The target is a STAS/SEC14 domain-containing protein from Nonlabens. Its site is mostly helical, with hydrophobic side chains lying among polar and charged ones.

Target sequence: MRPIKYIELGYAEIFIFQDYLINQIKDGVTVSMEHVHVLRDIIEENFGDRDLVYISNRVGSYSVDPLVYPQVTLIDNLLGMAIITDNVLHEKSVQFEQLFYKRELKVFKTFEDSIAWAAGLVRKAKEAARLE

The binder is an antibody Fv with a heavy chain (HC) and a light chain (LC), each numbered sequentially as shown.

Starting sequence: VH: DVQLQESGPSLVKPSQTLSLTCSVTGDSIKVPGFSWIRKFPGNRLEYMGYVIIQGNTKYNPSLKSRISITRDTSKNQYYLDLNSVTTEDTATYYCANLLDNYWGQGTLVTVSA VL: DIVLTQSPATLSVTPGNSVSLSCRASQSIRKLLHWYQQKSHESPRLLIKAASRLESGIPSRFSGSGSGTDFTLSINSVETEDFGMYFCQQSYTSNYTFGGGTKLEIK

This is the structural model for those sequences.
């Protein structure tokens, strides 16, 4: 995989691709509203109004303030969230995250499967836009 | 769908604790949490705080020393406790989820000697 | 705290005319501004999310615009059912705040 752009934030690494981004959050971080605002700026700068999928590669142990998920839902062109993990405890916590995040959310064990799913979401949104 | 109803005393004496209950009915599993909002005489609205179903809270900093928002998931109820009230706490109190647009009917609480 | 200043405080209008309500934030809140209507003896009702996203079931005569610090709620051809209070609310910070409100009343 070759990203268009790499962004180092100190607390996370973001890899920008054509129709998705991959975010890797470091150990010990608590994701809060300020991190969402940074993400929103990155999305606006690199995608504008183009549809994208957010891919969370959960390689580290970090926590998310659940009040964040309604805010992420307000990013209009962010179609959904993929979570990459093979940790059973992470799969259980995703069930709670699905209650808060009102758009498409799915867990994967591999980048390949998550990217295929992301491509499917973008294609579906393009098809819906043509039908109006 | 989800319905919210506030209950509790309509009159509280200064220095006491104002305690209110939000009873939630309907398909509440799909709503991750609830806020308390109050409307003062003169139509000013104030966000007081939020509690999610896991118990995590976020409070308005101006109230943080006096406020507690809790829940009882077995009863599907959410609670507001506001300590050391004064007449300035007289307001109509709402439980709500702002962005999902669920609001209770509101309950007027008067703080008077 | 982010202060939201609504103007005018009261707006008198004859049904059929169009109006605009202003909300100004003390700092940029991007598009994280929401509009509510509250009629007498009722709870607030969400009209518009994220500056311009019209909620389901809200008449299309309502619209919202703006970003940053300046936001507008517009009502084309006001109907008698539209009279009441209108509030803006920001969700840019976790300490949500409301504007002081605009009362829409019959002229």
């Amino acid at each position: 995989m070759r990203p268009i752009k790499y962004i180092e934030l100190g607390y996370a690494e973001i890899f920008i691709f054509q129709d998705y981004l991959i975010n890797q959050i470091k150990d010990g971080v608590t994701v809060s509203m300020e991190h969402v605002h940074v993400l929103r700026d990155i999305i606006e700068e690199n995608f504008g109004d183009r549809d994208l999928v957010y891919i969370s590669n959960r390689v580290g142990s970090y926590s998310v303030d659940p009040l964040v998920y309604p805010q992420v839902t307000l990013i209009d062109n962010l179609l959904g969230m993929a979570i990459i993990t093979d940790n059973v405890l992470h799969e259980k916590s995703v069930q709670f995250e699905q209650l808060f995040y009102k758009r498409e959310l799915k867990v994967f064990k591999t980048f390949e499967d998550s990217i295929a799913w992301a491509a499917g979401l973008v294609r579906k949104a393009k098809e819906a836009a043509r039908l109006e | 769908d989800v319905q919210l109803q506030e209950s509790g005393p309509s009159l509280v004496k200064p220095s006491q604790t104002l305690s209110l209950t939000c009873s939630v009915t309907g398909d509440s599993i799909k709503v991750p949490g609830f806020s308390w909002i109050r409307k003062f005489p003169g139509n000013r609205l104030e966000y007081m705080g939020y509690v999610i179903i896991q118990g995590n809270t976020k409070y308005n900093p101006s109230l943080k020393s006096r406020i507690s928002i809790t829940r009882d998931t077995s009863k599907n109820q959410y609670y507001l406790d506001l300590n050391s009230v004064t007449t300035e706490d007289t307001a109509t109190y709402y439980c709500a989820n702002l962005l999902d647009n669920y609001w209770g009917q509101g309950t007027l609480v008067t703080v008077s000697a | 705290d982010i202060v939201l200043t609504q103007s005018p405080a009261t707006l008198s209008v004859t049904p059929g005319n169009s109006v605009s309500l202003s909300c100004r934030a003390s700092q940029s809140i991007r598009k994280l501004l929401h509009w509510y209507q509250q009629k007498s003896h009722e709870s607030p009702r969400l009209l518009i999310k994220a500056a311009s996203r019209l909620e389901s079931g809200i008449p299309s005569r309502f619209s919202g615009s703006g970003s940053g610090t300046d936001f507008t709620l517009s009502i084309n051809s006001v109907e008698t059912e539209d009279f009441g209070m209108y509030f803006c609310q920001q969700s840019y910070t976790s300490n949500y705040t409301f504007g002081g409100g605009t009362k829409l009343e019959i002229k």

All structures and effects on binding here are computed, not measured, and reflect how a predictive model judges the interface. Initially, the HC meets target P66, L67, F96, F100 and K102, while the LC meets target H37, R40, D41, Q71, L74 and D76. Each design is compared with its parent sequence, the best so far, and its substitutions are carried forward only where stated.

Problem: Is HC P32->W / LC S91->R predicted to bind worse than the starting sequence?

Solution: Yes, it is predicted to bind far worse. In the parent, HC P32 in CDR-H1 rests against target F100, and LC S91 in CDR-L3 hydrogen-bonds to target Q71. The variant cannot be placed reliably on the target. The larger side chains may crowd the interface, but neither can be blamed alone.

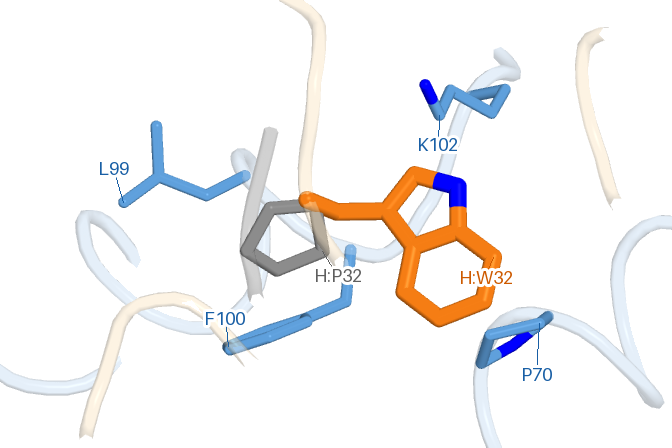
HC P32->W near target P70, L99, F100 and K102, with the old side chain gray, the new one orange and target residues blue. In every panel, a dashed line is a polar contact in that particular model; the text counts only contacts that most of the models share.

Problem: Predict how HC K58->N / LC H34->F affects complex formation.

Solution: Complex formation is predicted to be disfavoured. HC K58 in CDR-H2 lies against target L67, which the shorter asparagine hardly reaches. LC residue 34 in CDR-L1 only grazes target L74 as either histidine or phenylalanine. New packing between HC L99 and target P70 apparently does not compensate.

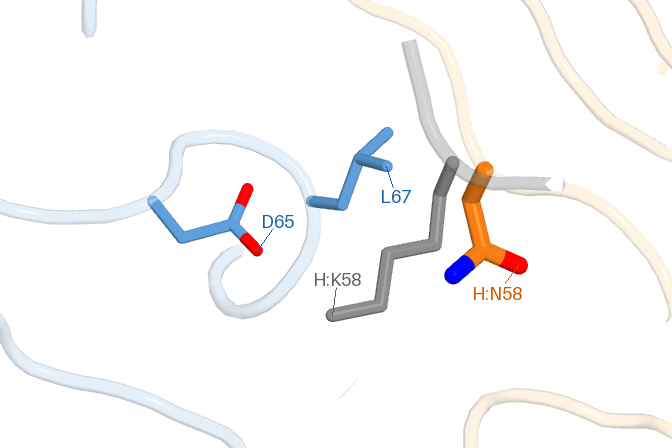
HC K58->N beside target D65 and L67.

Problem: Should LC S94->V bind less or more avidly than the parent sequence?

Solution: Less avidly, by prediction. This CDR-L3 serine only brushes target M33, yet with valine no dependable binding geometry emerges. So marginal a contact does not explain the result.

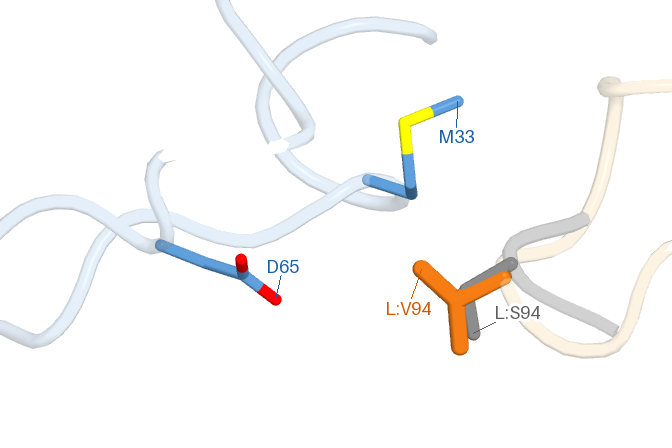
LC S94->V with target M33 and D65.

Problem: Is HC G33->Y / LC L32->F a gain, a loss or a wash?

Solution: A predicted gain, and both substitutions are carried forward. HC G33 in CDR-H1 has no stable contact, whereas tyrosine reaches target L67 and F100. In CDR-L1, LC L32 lies against target R40 and L74, while phenylalanine covers H37, Q71 and L74. The rings plausibly bury more surface, though their contributions cannot be separated. Elsewhere, HC Y50 gains a hydrogen bond to target D65, and LC K49 and A50 settle against target L74. HC K58 leaves target L67, and LC S91 loses its backbone hydrogen bond with target Q71.

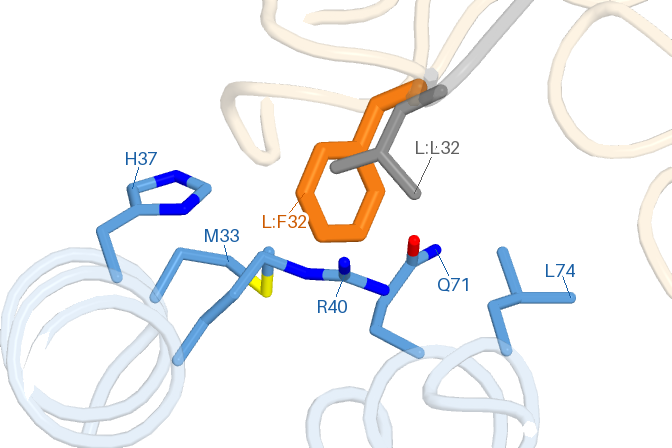
LC L32->F among target H37, R40, Q71 and L74.

Problem: Is LC R30->T / LC R53->G / LC S91->R expected to be a poorer binder than the parent sequence?

Solution: Yes, modelled binding is worse. LC R30 in CDR-L1 and R53 in CDR-L2 form salt bridges with target D41 and D76, respectively. Threonine merely skims target R40, and glycine makes no lasting contact. LC R91 does fit here, with a backbone hydrogen bond to target Q71. The lost bridges, along with lost contacts from HC K30, Y33 and Y50, probably outweigh a new bridge between HC D100 and target K102.

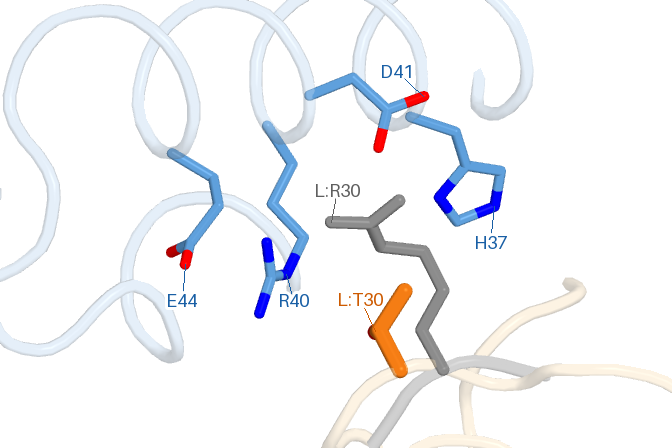
LC R30->T near target R40, D41 and E44.

Problem: What should HC P32->Y / LC Y92->L do to complex formation?

Solution: Complex formation is predicted to be strongly disfavoured. In the parent, HC P32 nestles against target L99 and F100, while LC Y92 in CDR-L3 holds target H37 through packing and a backbone hydrogen bond. The variant has no trustworthy bound structure, and either substitution could be responsible.

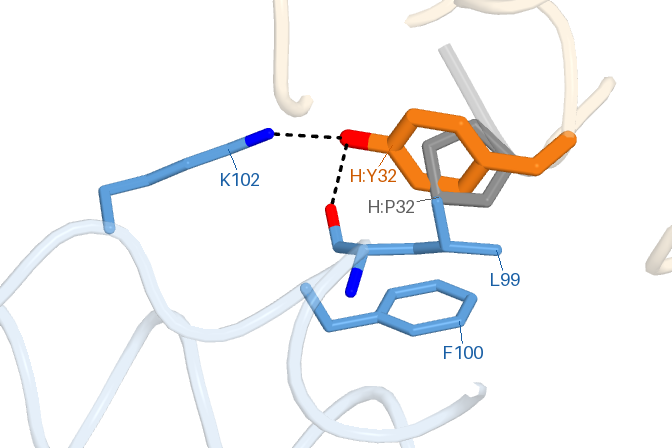
HC P32->Y beside target L99, F100 and K102.

Problem: Would LC F32->S / LC S91->H / LC Y92->Q bind less or more avidly?

Solution: Far less avidly, as computed. The original residues together engage target H37, Q71 and L74, and without them the model finds no convincing placement. Stripping the phenylalanine and tyrosine rings from one patch is a plausible cause, though the histidine may contribute.

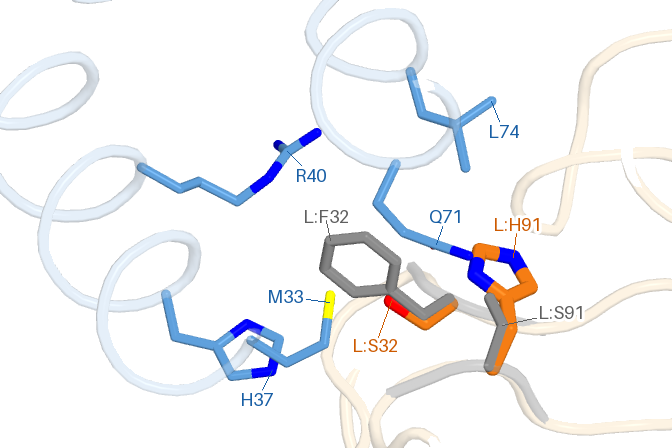
LC F32->S / LC S91->H laid onto the parent's pose, with target H37, R40, Q71 and L74.

Problem: A quick check on HC I53->W: gain, loss or wash?

Solution: A predicted loss. The CDR-H2 isoleucine scarcely meets target L99, whereas tryptophan lies against target F96. The contacts leave the decline unexplained, a reminder that added contact need not improve a design.

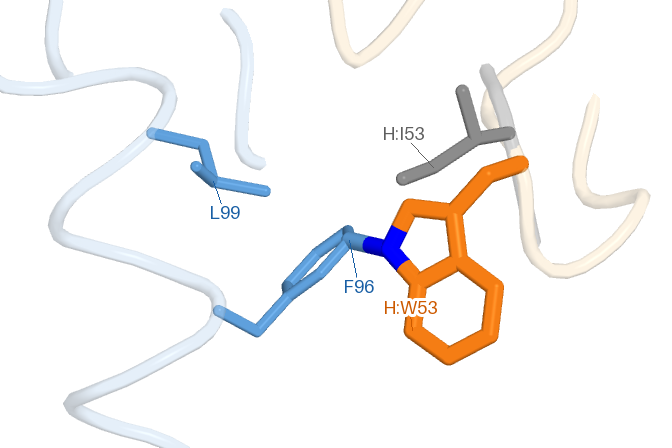
HC I53->W with target F96 and L99.

Problem: Is HC P32->N / HC L99->V / LC Y92->W predicted to bind worse than the parent sequence?

Solution: Yes, predicted binding is much worse. The parent sets HC P32 against target L99 and F100, HC L99 of CDR-H3 against target P70, and LC Y92 against target H37. No reliable complex is obtained afterwards. Valine remains aliphatic and tryptophan aromatic, so exact shape may matter, although losing the proline could suffice.

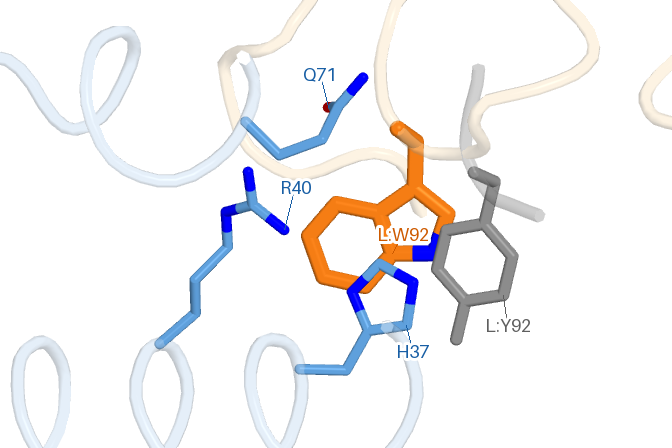
LC Y92->W near target H37, R40 and Q71.

Problem: Predict the effect of HC K30->G / LC R30->K / LC S91->A on complex formation.

Solution: The complex is predicted to be heavily disfavoured. In the parent, HC K30 in CDR-H1 makes a backbone hydrogen bond with target K102, LC R30 pairs with target D41, and LC S91 bonds to target Q71. The variant's placement is too uncertain to read contacts from. Glycine may loosen its loop and alanine removes a hydroxyl, but no cause is isolated.

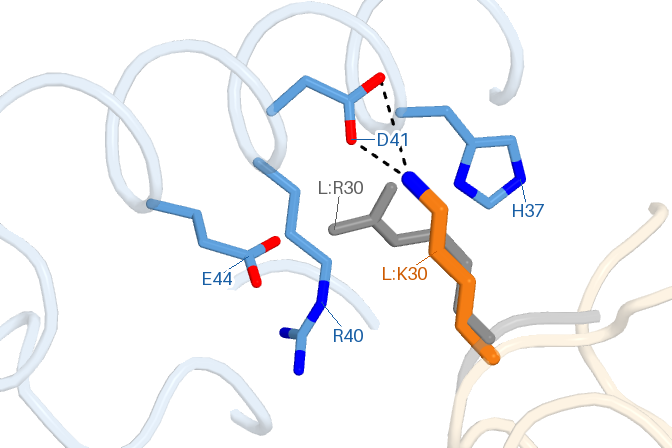
LC R30->K beside target R40, D41 and E44.

Problem: Would you expect HC Y50->H to bind less or more avidly?

Solution: More avidly, according to the prediction, and it becomes the parent sequence. Either ring at this CDR-H2 position contacts target L67, but histidine gives up the hydrogen bond to target D65. That bond therefore seems dispensable. A smaller polar ring may sit more comfortably here, though the contacts do not reveal why.

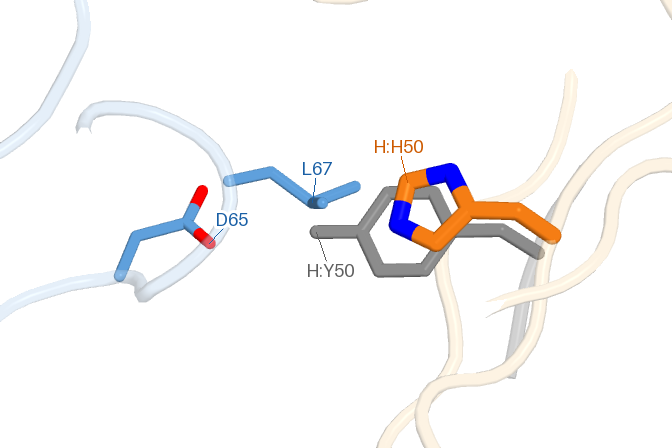
HC Y50->H with target D65 and L67.

Problem: Does HC I29->L / LC A50->S / LC R53->K amount to a gain, a loss or a wash?

Solution: A computed loss. HC residue 29 in CDR-H1 loses its faint contact with target L99. In CDR-L2, LC S50 touches target L74 as alanine does. LC K53 keeps the salt bridge to target D76, but lacks arginine's packing against L74 and lies near the positive target R103. Although HC D100 gains a bridge to target K102, the result suggests that conserving charge may not replace packing.

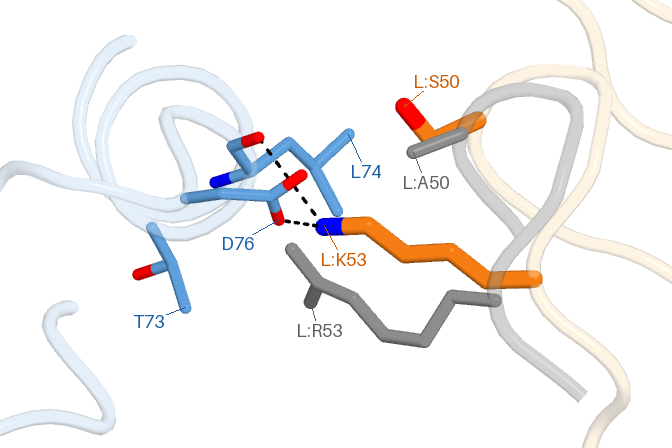
LC R53->K / LC A50->S near target T73, L74 and D76.

Problem: Should HC I29->L / HC H50->F / HC L99->V bind more weakly than the parent sequence?

Solution: Yes, far more weakly in the model. The parent's HC I29 grazes target L99, HC H50 meets target L67, and HC L99 covers target P70. No credible arrangement is found for the variant. HC L99->V again accompanies a large decline, making it a suspect without proving it the cause.

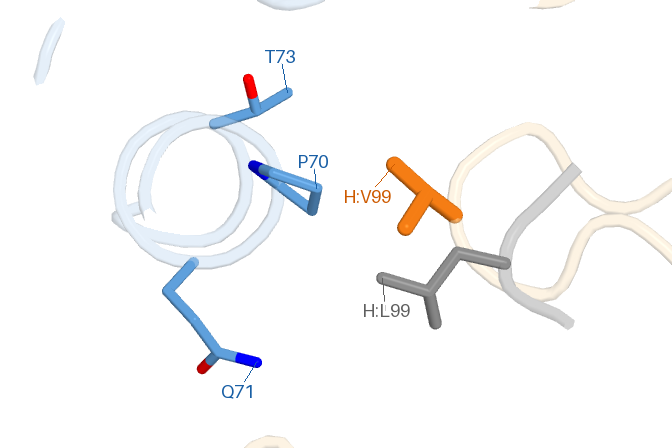
HC L99->V beside target P70, Q71 and T73.

Problem: How is LC R30->S / LC F32->D / LC S91->T expected to affect complex formation?

Solution: It is predicted to leave complex formation about the same, so the parent stays. LC R30 now bridges to target D41 and E44 while lying against the like-charged R40, and serine exchanges all this for a hydrogen bond to R40. LC D32 trades phenylalanine's broad packing for a salt bridge with target R40 and a hydrogen bond to Q71. LC T91, like serine, bonds to target Q71. Gains and losses seem to cancel.

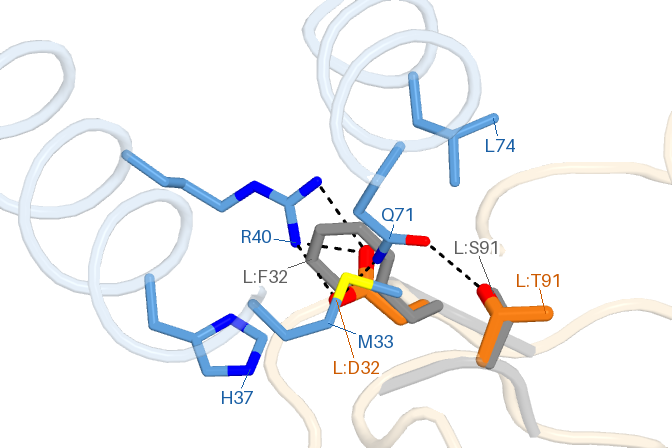
LC F32->D / LC S91->T among target H37, R40, Q71 and L74.

Problem: Should HC I52->D / HC I53->W / LC F32->D bind less or more avidly than the parent sequence?

Solution: More avidly, as modelled, and all three substitutions are kept. In CDR-H2, HC I52 touches target P66 and F100. Aspartate retains only P66, while tryptophan at the previously unengaged HC position 53 takes up target F96 and F100. LC D32 gives up the ring's contact with target H37, but pairs with R40, bonds to Q71 and still meets L74.

Around them, HC I29, HC Y33 and LC Y96 gain contact with target F96, P66 and L67, respectively, while HC P32, Y33 and Q54 shed some packing. Since HC I53->W alone is unfavourable in an earlier parent, its value probably depends on context, perhaps on room left by HC D52.

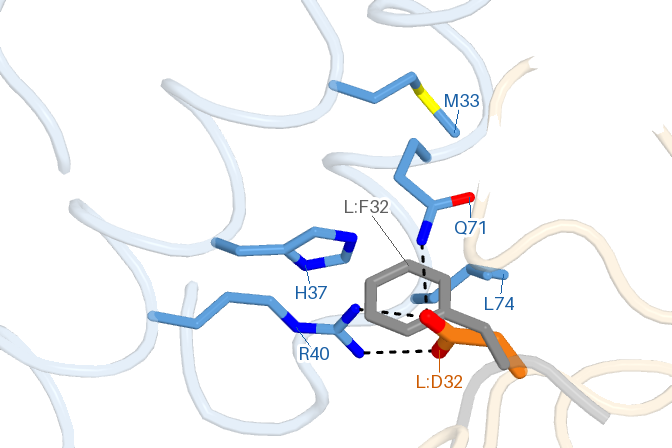
LC F32->D with target H37, R40, Q71 and L74.

Problem: Is HC K30->H / LC Y96->N a gain, a loss or a wash?

Solution: A predicted loss. HC H30 preserves lysine's packing against target L99 and its backbone hydrogen bond with K102. In CDR-L3, asparagine loses LC Y96's hold on target L67, the likelier cause. HC I29 and Y33 also lose packing, and although HC W53 reaches target P66, HC D52 approaches the like-charged target D65.

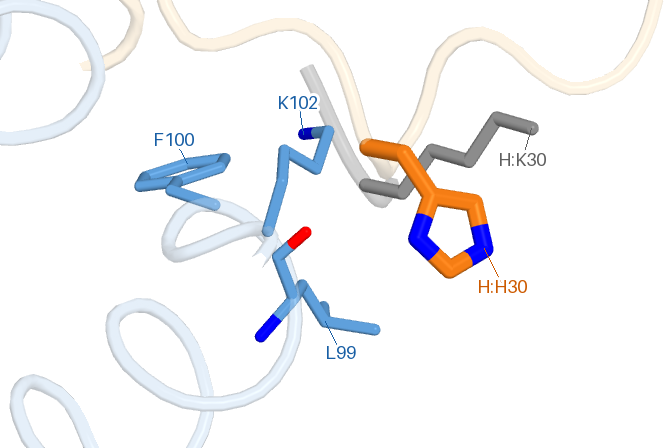
HC K30->H near target L99, F100 and K102.

The best design overall carries HC G33->Y / HC Y50->H / HC I52->D / HC I53->W / LC L32->D. It is predicted to bind far better than the starting sequence, with a confidently modelled interface.

Final sequence: VH: DVQLQESGPSLVKPSQTLSLTCSVTGDSIKVPYFSWIRKFPGNRLEYMGHVDWQGNTKYNPSLKSRISITRDTSKNQYYLDLNSVTTEDTATYYCANLLDNYWGQGTLVTVSA VL: DIVLTQSPATLSVTPGNSVSLSCRASQSIRKDLHWYQQKSHESPRLLIKAASRLESGIPSRFSGSGSGTDFTLSINSVETEDFGMYFCQQSYTSNYTFGGGTKLEIK

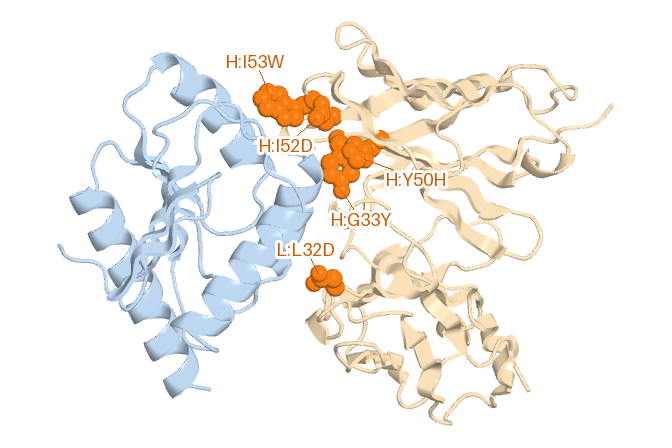
The whole final complex, with the target pale blue, the binder pale orange and side chains that differ from the start as orange spheres.

The predictions favour rings and compact hydrophobic groups over this target's nonpolar surface. HC Y33, HC H50 and LC Y96 gather around target L67, HC L99 covers target P70, and HC I29, P32 and W53 share target F96 and F100, with the tryptophan favoured only alongside HC D52 and LC D32. Over the polar surface they favour complementary partners: aspartate at LC 32 for target R40, a small hydroxyl side chain at LC 91 for target Q71, and tyrosine at LC 92 for target H37. Basic side chains serve the acids, with LC R30 facing target D41 and E44, LC R53 facing target D76, and HC K58 facing target D65.

The predictions argue against replacing HC P32, HC L99 or LC Y92, although that evidence comes entirely from combined substitutions. They also disfavour valine at LC 94, withdrawing side chains from target L67, and removing LC salt bridges without supplying a new one nearby.